User: The target is the chi subunit of DNA polymerase III from Gammaproteobacteria: MAQTTFYHLDNNDERATTVIDKACQLAGELYQQGQRVFIATMDAKTSEAIDELMWQQPPAKFIPHNLQGEGPHYGAPIEIGHQPPQGRRHVLINLCHPLPPFAVNFSQIIDFIPSESEQKQQARERFHQCRVLNLAPQLHQD

The starting binder is an antibody Fv: VH: EVQLVESGGGLVQPGGSLRLSCAASGFDARRSISHWVRQAPGKGLEWVASIIMSSGSTYYADSVKGRFTISADTSKNTAYLQMNSLRAEDTAVYYCARFDRRTYRTYWGQGTLVTVSS VL: DIQMTQSPSSLSASVGDRVTITCRASQSIYINLAWYQQKPGKAPKLLIYSADYLESGVPSRFSGSRSGTDFTLTISSLQPEDFATYYCQQYVPNTLTFGQGTKVEIK

Predicted structure:
Amino acid sequence: MAQTTFYHLDNNDERATTVIDKACQLAGELYQQGQRVFIATMDAKTSEAIDELMWQQPPAKFIPHNLQGEGPHYGAPIEIGHQPPQGRRHVLINLCHPLPPFAVNFSQIIDFIPSESEQKQQARERFHQCRVLNLAPQLHQD
Amino acid sequence: EVQLVESGGGLVQPGGSLRLSCAASGFDARRSISHWVRQAPGKGLEWVASIIMSSGSTYYADSVKGRFTISADTSKNTAYLQMNSLRAEDTAVYYCARFDRRTYRTYWGQGTLVTVSS
Amino acid sequence: DIQMTQSPSSLSASVGDRVTITCRASQSIYINLAWYQQKPGKAPKLLIYSADYLESGVPSRFSGSRSGTDFTLTISSLQPEDFATYYCQQYVPNTLTFGQGTKVEIK
């Protein structure tokens, strides 16, 4: 039974880089919990930006990761890509709109509600899509 | 084929300078990380410096910080180590190594000897 | 910085012996650990990467394992060509650190 959590980005009004920062933070927390994560992006440019950000972290905050199609044998705990994932992972961090069809294959889904009005409306549409697909969407409570 | 060729080693007096080069082939330069690793006679391997080839971000061991500078020319797939204010304890074989971000593998050169003595 | 504590610093063994070398990382490095063999006058040779994945062309008598931050290199039956110094190395990307090495000598 899947669980889906939508995070408000209340301190970040408009920028994709804000969503990227939160996605990396949550990926790091999930890694520390022993989880394997797929970060789904819309395009190669966004995937590469996340990859570069994670490579530049100081050693104490390093998050083992690879771009889809790269990495060590059996892959790093965090995989980033813009194509349907091939391996089995329990957690999806979704940066796509609309919700990708492969989201139904994950037991935990993380999504975001940006402050910008168009992106917020898109997040409402994804929330509805999650209900239709029985992915049990909820808002994150601080 | 992967190749790493170090050059620029030699004999130098304390306080002197040397510049090492590591020419590489068989890598996508922008998808790799260059490292310098040294080994003093009879001692173990010691990491010296790294540069992320895509961003130019650099990292140094405390023992060389402020004296050594790593740099790169991605168009030539080459990394450099500028060594200033050399000390006797810097005497070592200096290896370049290249980490391939695509495969998570590190490849090594054959090393170049740096001797710092008066 | 990440510290790698390797033990023992040396050992004596005979051909055919099972040899075990350990490294402990000062913090989590996941599977980002490699094992190298080095013979005098030669560059280090990669044996194992990603903690337990054997490099191509390396004999199957070499194996690696991981338990949390503890990593082990095992040589199941030591051969004459295996007398060398062995290093563990973490490769979390913006720094590298090595264990101090283990010299495996003929008994």

Where does it sit?

Advisor: It covers a helix bearing Asp51, Glu52, Trp55 and Gln56, the following loop, a strand containing His65, and the loop from Glu70 to Pro77. Binder residues are marked HC (heavy chain) or LC (light chain), numbered sequentially along each chain; unmarked residues are the target's. All structures and outcomes here are computed, not measured, and may be mistaken. Each trial is compared with the baseline, the best design so far.

User: What does HC Tyr104Val + LC Ser50Ile do?

Advisor: The variant is predicted to bind far more weakly. HC Tyr104, in CDR-H3, lies against Trp55, Gly71 and Pro72 and hydrogen-bonds to the His65 backbone; valine keeps only Gly71. LC Ile50 meets Pro72 more fully than serine, and LC Ile31 reaches Tyr74, but these gains apparently cannot replace the large ring.

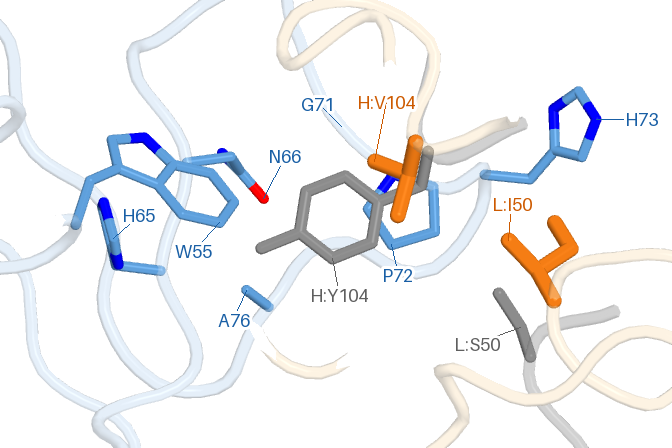
HC Tyr104Val + LC Ser50Ile near Trp55, His65 and Pro72, with old side chains gray, new ones orange and target residues blue. The close-ups each come from a single predicted structure, whose polar contacts are dashed; only those that persist from model to model count as bonds in the text.

User: And HC Ile52Leu + HC Phe99Asp + LC Tyr30Val?

Advisor: The modelled interface deteriorates sharply, leaving no reliable placement. In the baseline, HC Ile52 touches Gln56, HC Phe99 rests against Trp55, and LC Tyr30 hydrogen-bonds to Arg36 while contacting Pro64, Ala76 and Pro77. Replacing an aromatic partner of Trp55 with a negative charge near an acidic helix is a plausible cause, though not isolated.

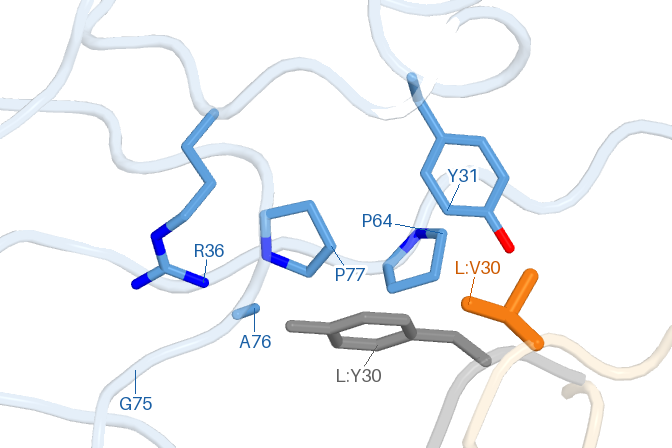
LC Tyr30Val, laid onto the baseline pose, near Arg36, Pro64 and Pro77.

User: What about HC Arg101Leu + LC Asn94Ser?

Advisor: This is predicted to be strongly deleterious, and the binder's position becomes uncertain. HC Arg101 forms salt bridges with Asp51 and Glu52 and leans on Trp55; leucine cannot pair with those acids. Serine may also be too short to reproduce LC Asn94's hydrogen bond to the Gln57 backbone and its contact with Pro59.

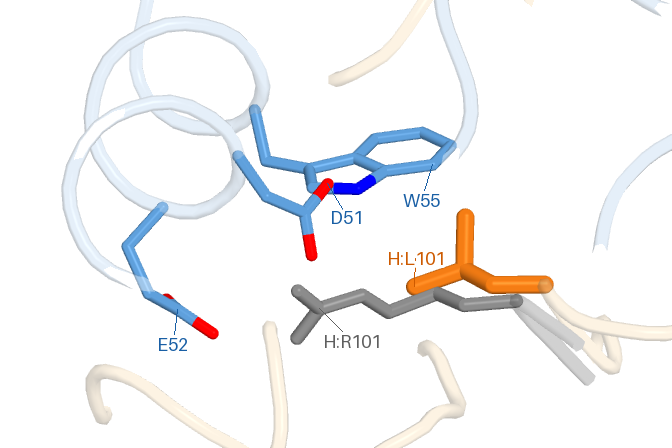
HC Arg101Leu, laid onto the baseline pose, beside Asp51, Glu52 and Trp55.

User: How does HC Tyr59Ser + HC Arg102His + LC Tyr53Phe fare?

Advisor: It is predicted to be neutral, so the baseline stays. HC His102 keeps arginine's contact with Glu70 and backbone hydrogen bond to Gly71, adding a hydrogen bond to Glu70. LC Phe53 meets His73 without needing a hydroxyl, and HC Tyr59 was only grazing Gln56. HC Tyr104 loses its Trp55 contact and His65 bond, so those alone may not explain that ring's apparent value.

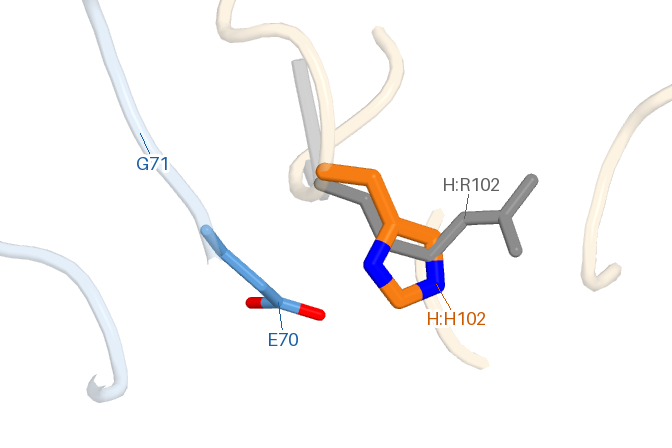
HC Arg102His beside Glu70 and Gly71.

User: What happens with HC Arg101Asn + LC Tyr30Gln?

Advisor: Predicted binding is much weaker, with no dependable pose. Asparagine is polar, but lacks the length and charge with which HC Arg101 engages Asp51 and Glu52. The LC Tyr30 ring leaves Pro64 and Pro77 at the same time, so this trial cannot apportion the loss.

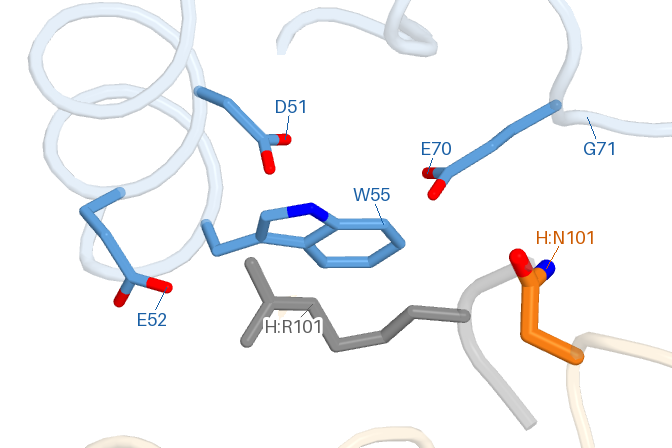
HC Arg101Asn, laid onto the baseline pose, near Asp51, Glu52 and Trp55.

User: And HC Tyr104Glu + LC Tyr53Gln?

Advisor: The modelled interface deteriorates severely, and the complex cannot be placed with confidence. Both rings go: HC Tyr104 from Trp55 and Pro72, and LC Tyr53, in CDR-L2, from His73. Glutamate probably suits that largely nonpolar patch poorly, especially with Glu70 nearby.

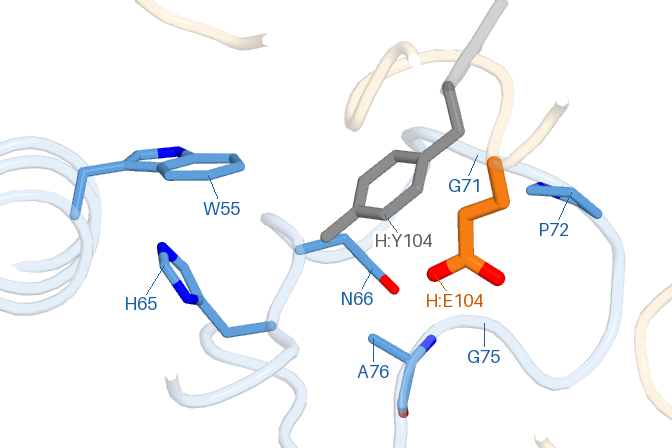
HC Tyr104Glu near Trp55, His65, Gly71 and Pro72.

User: What of HC Ser54Asn + LC Tyr30Gln + LC Val92Phe?

Advisor: Predicted binding is about unchanged, and none is kept. HC Asn54 preserves the hydrogen bond to Glu52. LC Gln30 gives up the Arg36 bond and touches Tyr31 and Pro77, while LC Phe92 trades Phe62 for Tyr31 and Pro64. LC Gln27 and LC Ser28 lose hydrogen bonds as CDR-H2 gains contacts. Since LC Tyr30Gln is tolerated here, HC Arg101Asn looks the likelier cause of their earlier joint loss.

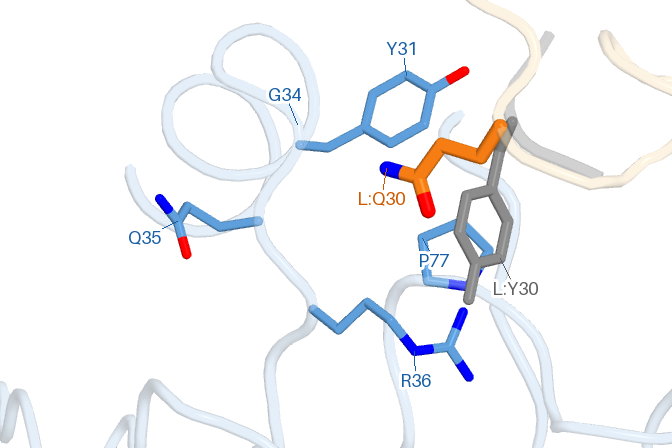
LC Tyr30Gln near Tyr31, Arg36 and Pro77, with the old binder laid onto the new pose.

User: How about HC Ile52Leu + HC Arg102Leu?

Advisor: The pair is predicted to bind more weakly, which the contacts do not readily explain. HC Leu52 adds Trp55 to its Gln56 contact, and HC Leu102 retains the Glu70 contact and Gly71 backbone bond. Possibly Glu70 prefers a polar neighbour, such as arginine or histidine.

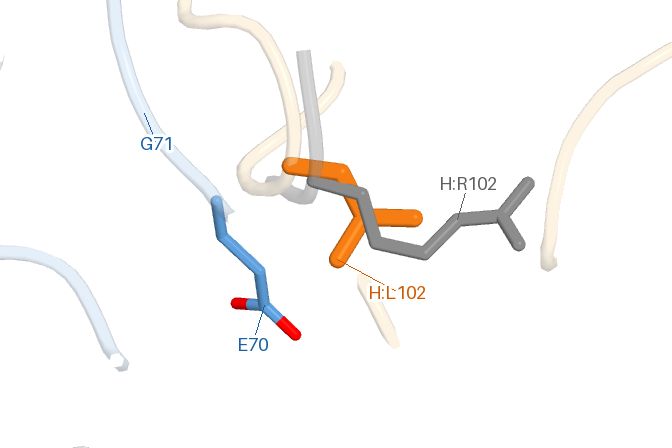
HC Arg102Leu beside Glu70 and Gly71.

User: What does HC Ser54Glu + LC Tyr30His do?

Advisor: It is predicted to be deleterious. HC Ser54, in CDR-H2, hydrogen-bonds to Glu52, whereas glutamate puts a like charge beside it, so repulsion probably contributes. LC His30 loses the Arg36 bond and touches Tyr31 and Pro77, much as the tolerated glutamine does.

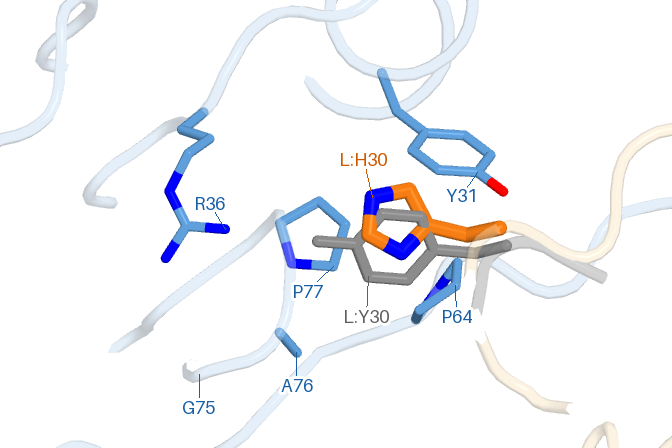
LC Tyr30His near Tyr31, Arg36 and Pro77.

User: And HC Ser55Leu + HC Tyr104Gly + LC Val92Arg?

Advisor: This variant is predicted to bind far more weakly, without a trustworthy pose. Glycine removes the whole HC Tyr104 side chain and may loosen CDR-H3. Arginine brings charge where LC Val92 meets Phe62, and leucine adds bulk where HC Ser55 skims Glu52 and Gln56. Any could contribute, although each HC Tyr104 replacement has accompanied a large loss.

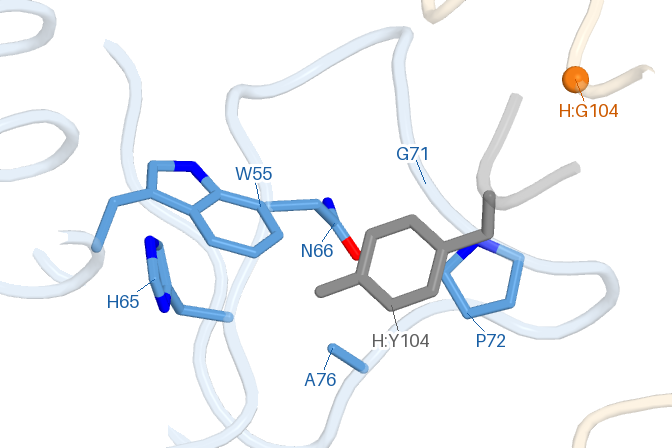
HC Tyr104Gly, laid onto the baseline pose, near Trp55, His65 and Pro72.

User: What about HC Ser54Thr + HC Ser57Ala + LC Tyr30Leu?

Advisor: The modelled interface holds roughly level, so the starting design remains the baseline. HC Thr54 keeps the Glu52 hydrogen bond and nestles against that residue, while HC Ala57 gives up only a faint Gln56 contact. LC Leu30 touches just Tyr31, again suggesting that the tyrosine's bond to Arg36 is dispensable.

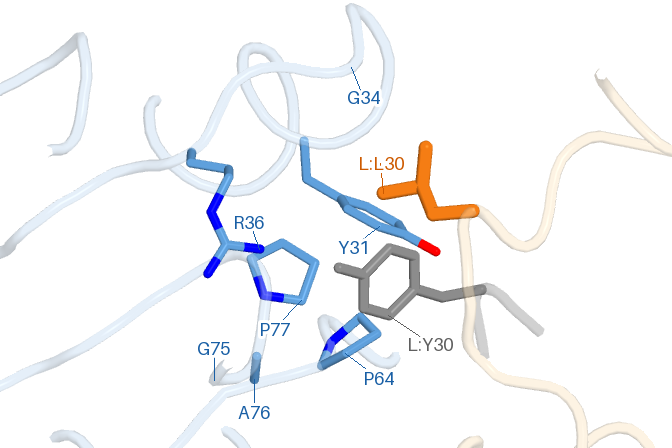
LC Tyr30Leu near Tyr31, Arg36 and Pro64.

User: How does LC Val92Ile + LC Asn94His fare?

Advisor: It is predicted to bind more tightly and becomes the baseline. In CDR-L3, LC Ile92 keeps valine's Phe62 contact. LC His94 retains the Gln57 backbone bond and Pro59 contact, adding a bond to the Trp55 backbone and contact with Phe62. A ring that also hydrogen-bonds seems suited to this mix of exposed backbone and nonpolar side chains, though neither substitution is tested alone.

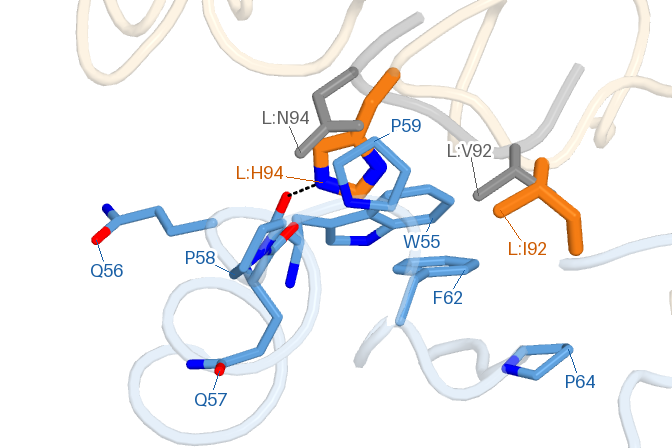
LC Val92Ile + LC Asn94His near Trp55, Gln57, Pro59 and Phe62.

User: What happens with HC Phe99Thr + HC Arg101Ile?

Advisor: The pair is predicted to be highly deleterious, and no convincing pose emerges. Both original CDR-H3 side chains lie against Trp55, and HC Arg101 also pairs with Asp51 and Glu52. Short, branched replacements presumably cover the tryptophan poorly, and neither supplies a positive charge.

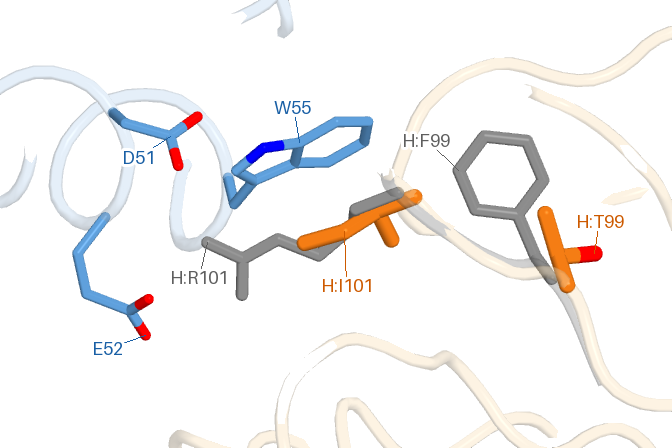
HC Phe99Thr + HC Arg101Ile, laid onto the baseline pose, beside Asp51, Glu52 and Trp55.

User: And LC Tyr30Ser + LC Asn32Leu?

Advisor: The modelled interface improves, and both are carried forward. In CDR-L1, LC Ser30 drops Arg36 and Ala76 but keeps Pro77. Where LC Asn32 only brushed Pro64, leucine sits against Pro64 and Pro72, a plausible hydrophobic gain. LC Ile31 and LC Ser50 also reach Tyr74, and the latter hydrogen-bonds to the His73 backbone.

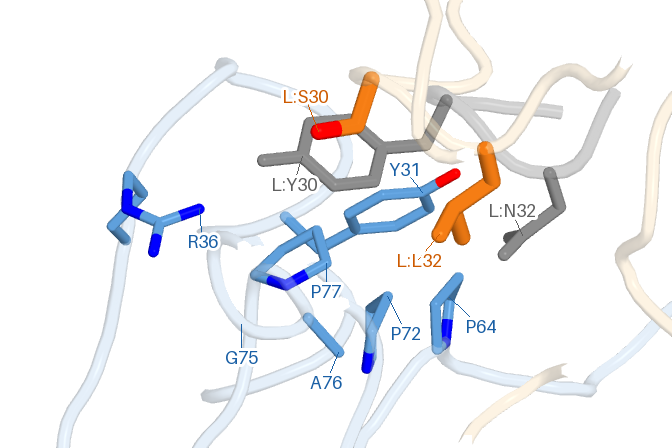
LC Tyr30Ser + LC Asn32Leu near Arg36, Pro64, Pro72 and Pro77.

User: What of HC Ile52Leu + HC Ser57Asn + LC Thr95Ile?

Advisor: This is predicted to be beneficial and becomes the baseline. HC Leu52 settles against Trp55 and Gln56, where isoleucine now only skims Trp55. LC Ile95 turns a marginal Pro59 contact into a fuller one, while HC Asn57 merely grazes Gln56. Added nonpolar contact may outweigh losing the Tyr74 contacts of LC Ile31 and LC Ser50 and the LC His94 bond to Gln57. HC Ile52Leu also appeared in losing combinations, so its own contribution is uncertain.

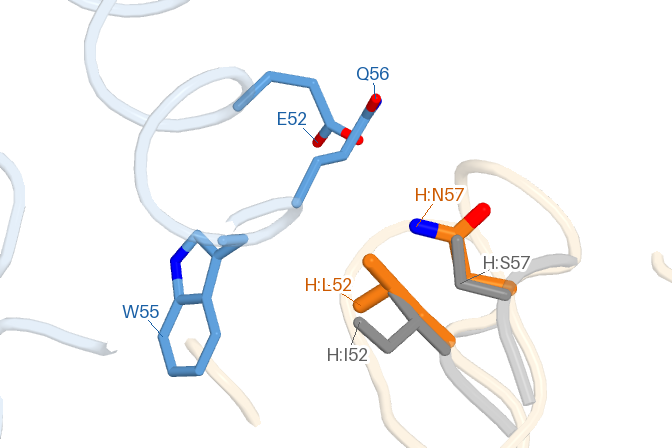
HC Ile52Leu + HC Ser57Asn near Glu52, Trp55 and Gln56.

User: Which design is best overall?

Advisor: That last one, with a confidently modelled interface and much tighter predicted binding than the start. It carries HC Ile52Leu + HC Ser57Asn + LC Tyr30Ser + LC Asn32Leu + LC Val92Ile + LC Asn94His + LC Thr95Ile: VH: EVQLVESGGGLVQPGGSLRLSCAASGFDARRSISHWVRQAPGKGLEWVASILMSSGNTYYADSVKGRFTISADTSKNTAYLQMNSLRAEDTAVYYCARFDRRTYRTYWGQGTLVTVSS VL: DIQMTQSPSSLSASVGDRVTITCRASQSISILLAWYQQKPGKAPKLLIYSADYLESGVPSRFSGSRSGTDFTLTISSLQPEDFATYYCQQYIPHILTFGQGTKVEIK

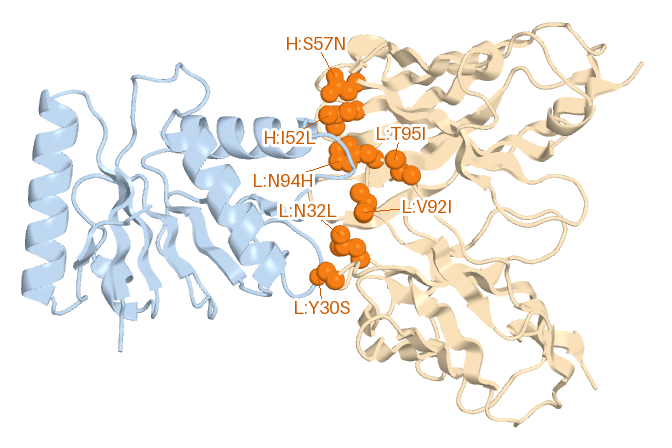
The final complex, with the target pale blue, the binder pale orange and side chains differing from the start as orange spheres.

User: So what does this target want from a binder?

Advisor: The predictions favor surrounding Trp55 with aromatic and nonpolar side chains: HC Phe99, HC Tyr104, HC Ile33, HC Leu52 and LC Pro93. The acids Asp51, Glu52 and Glu70 are met by HC Arg31 and HC Arg101, with a neutral hydrogen-bonding residue at HC 54 and arginine or histidine at HC 102. On the light chain, they favor histidine at LC 94 against the Trp55 backbone and Phe62, hydrophobic residues at LC 32 and LC 95 against Pro64 and Pro59, and a ring at LC 53 beside His73. LC 30 accepts varied side chains.

Because substitutions come in groups, these preferences are inferences. The predictions argue most consistently against removing the rings at HC 99 and HC 104, losing the charge at HC 101, or adding negative charge near the target's acids.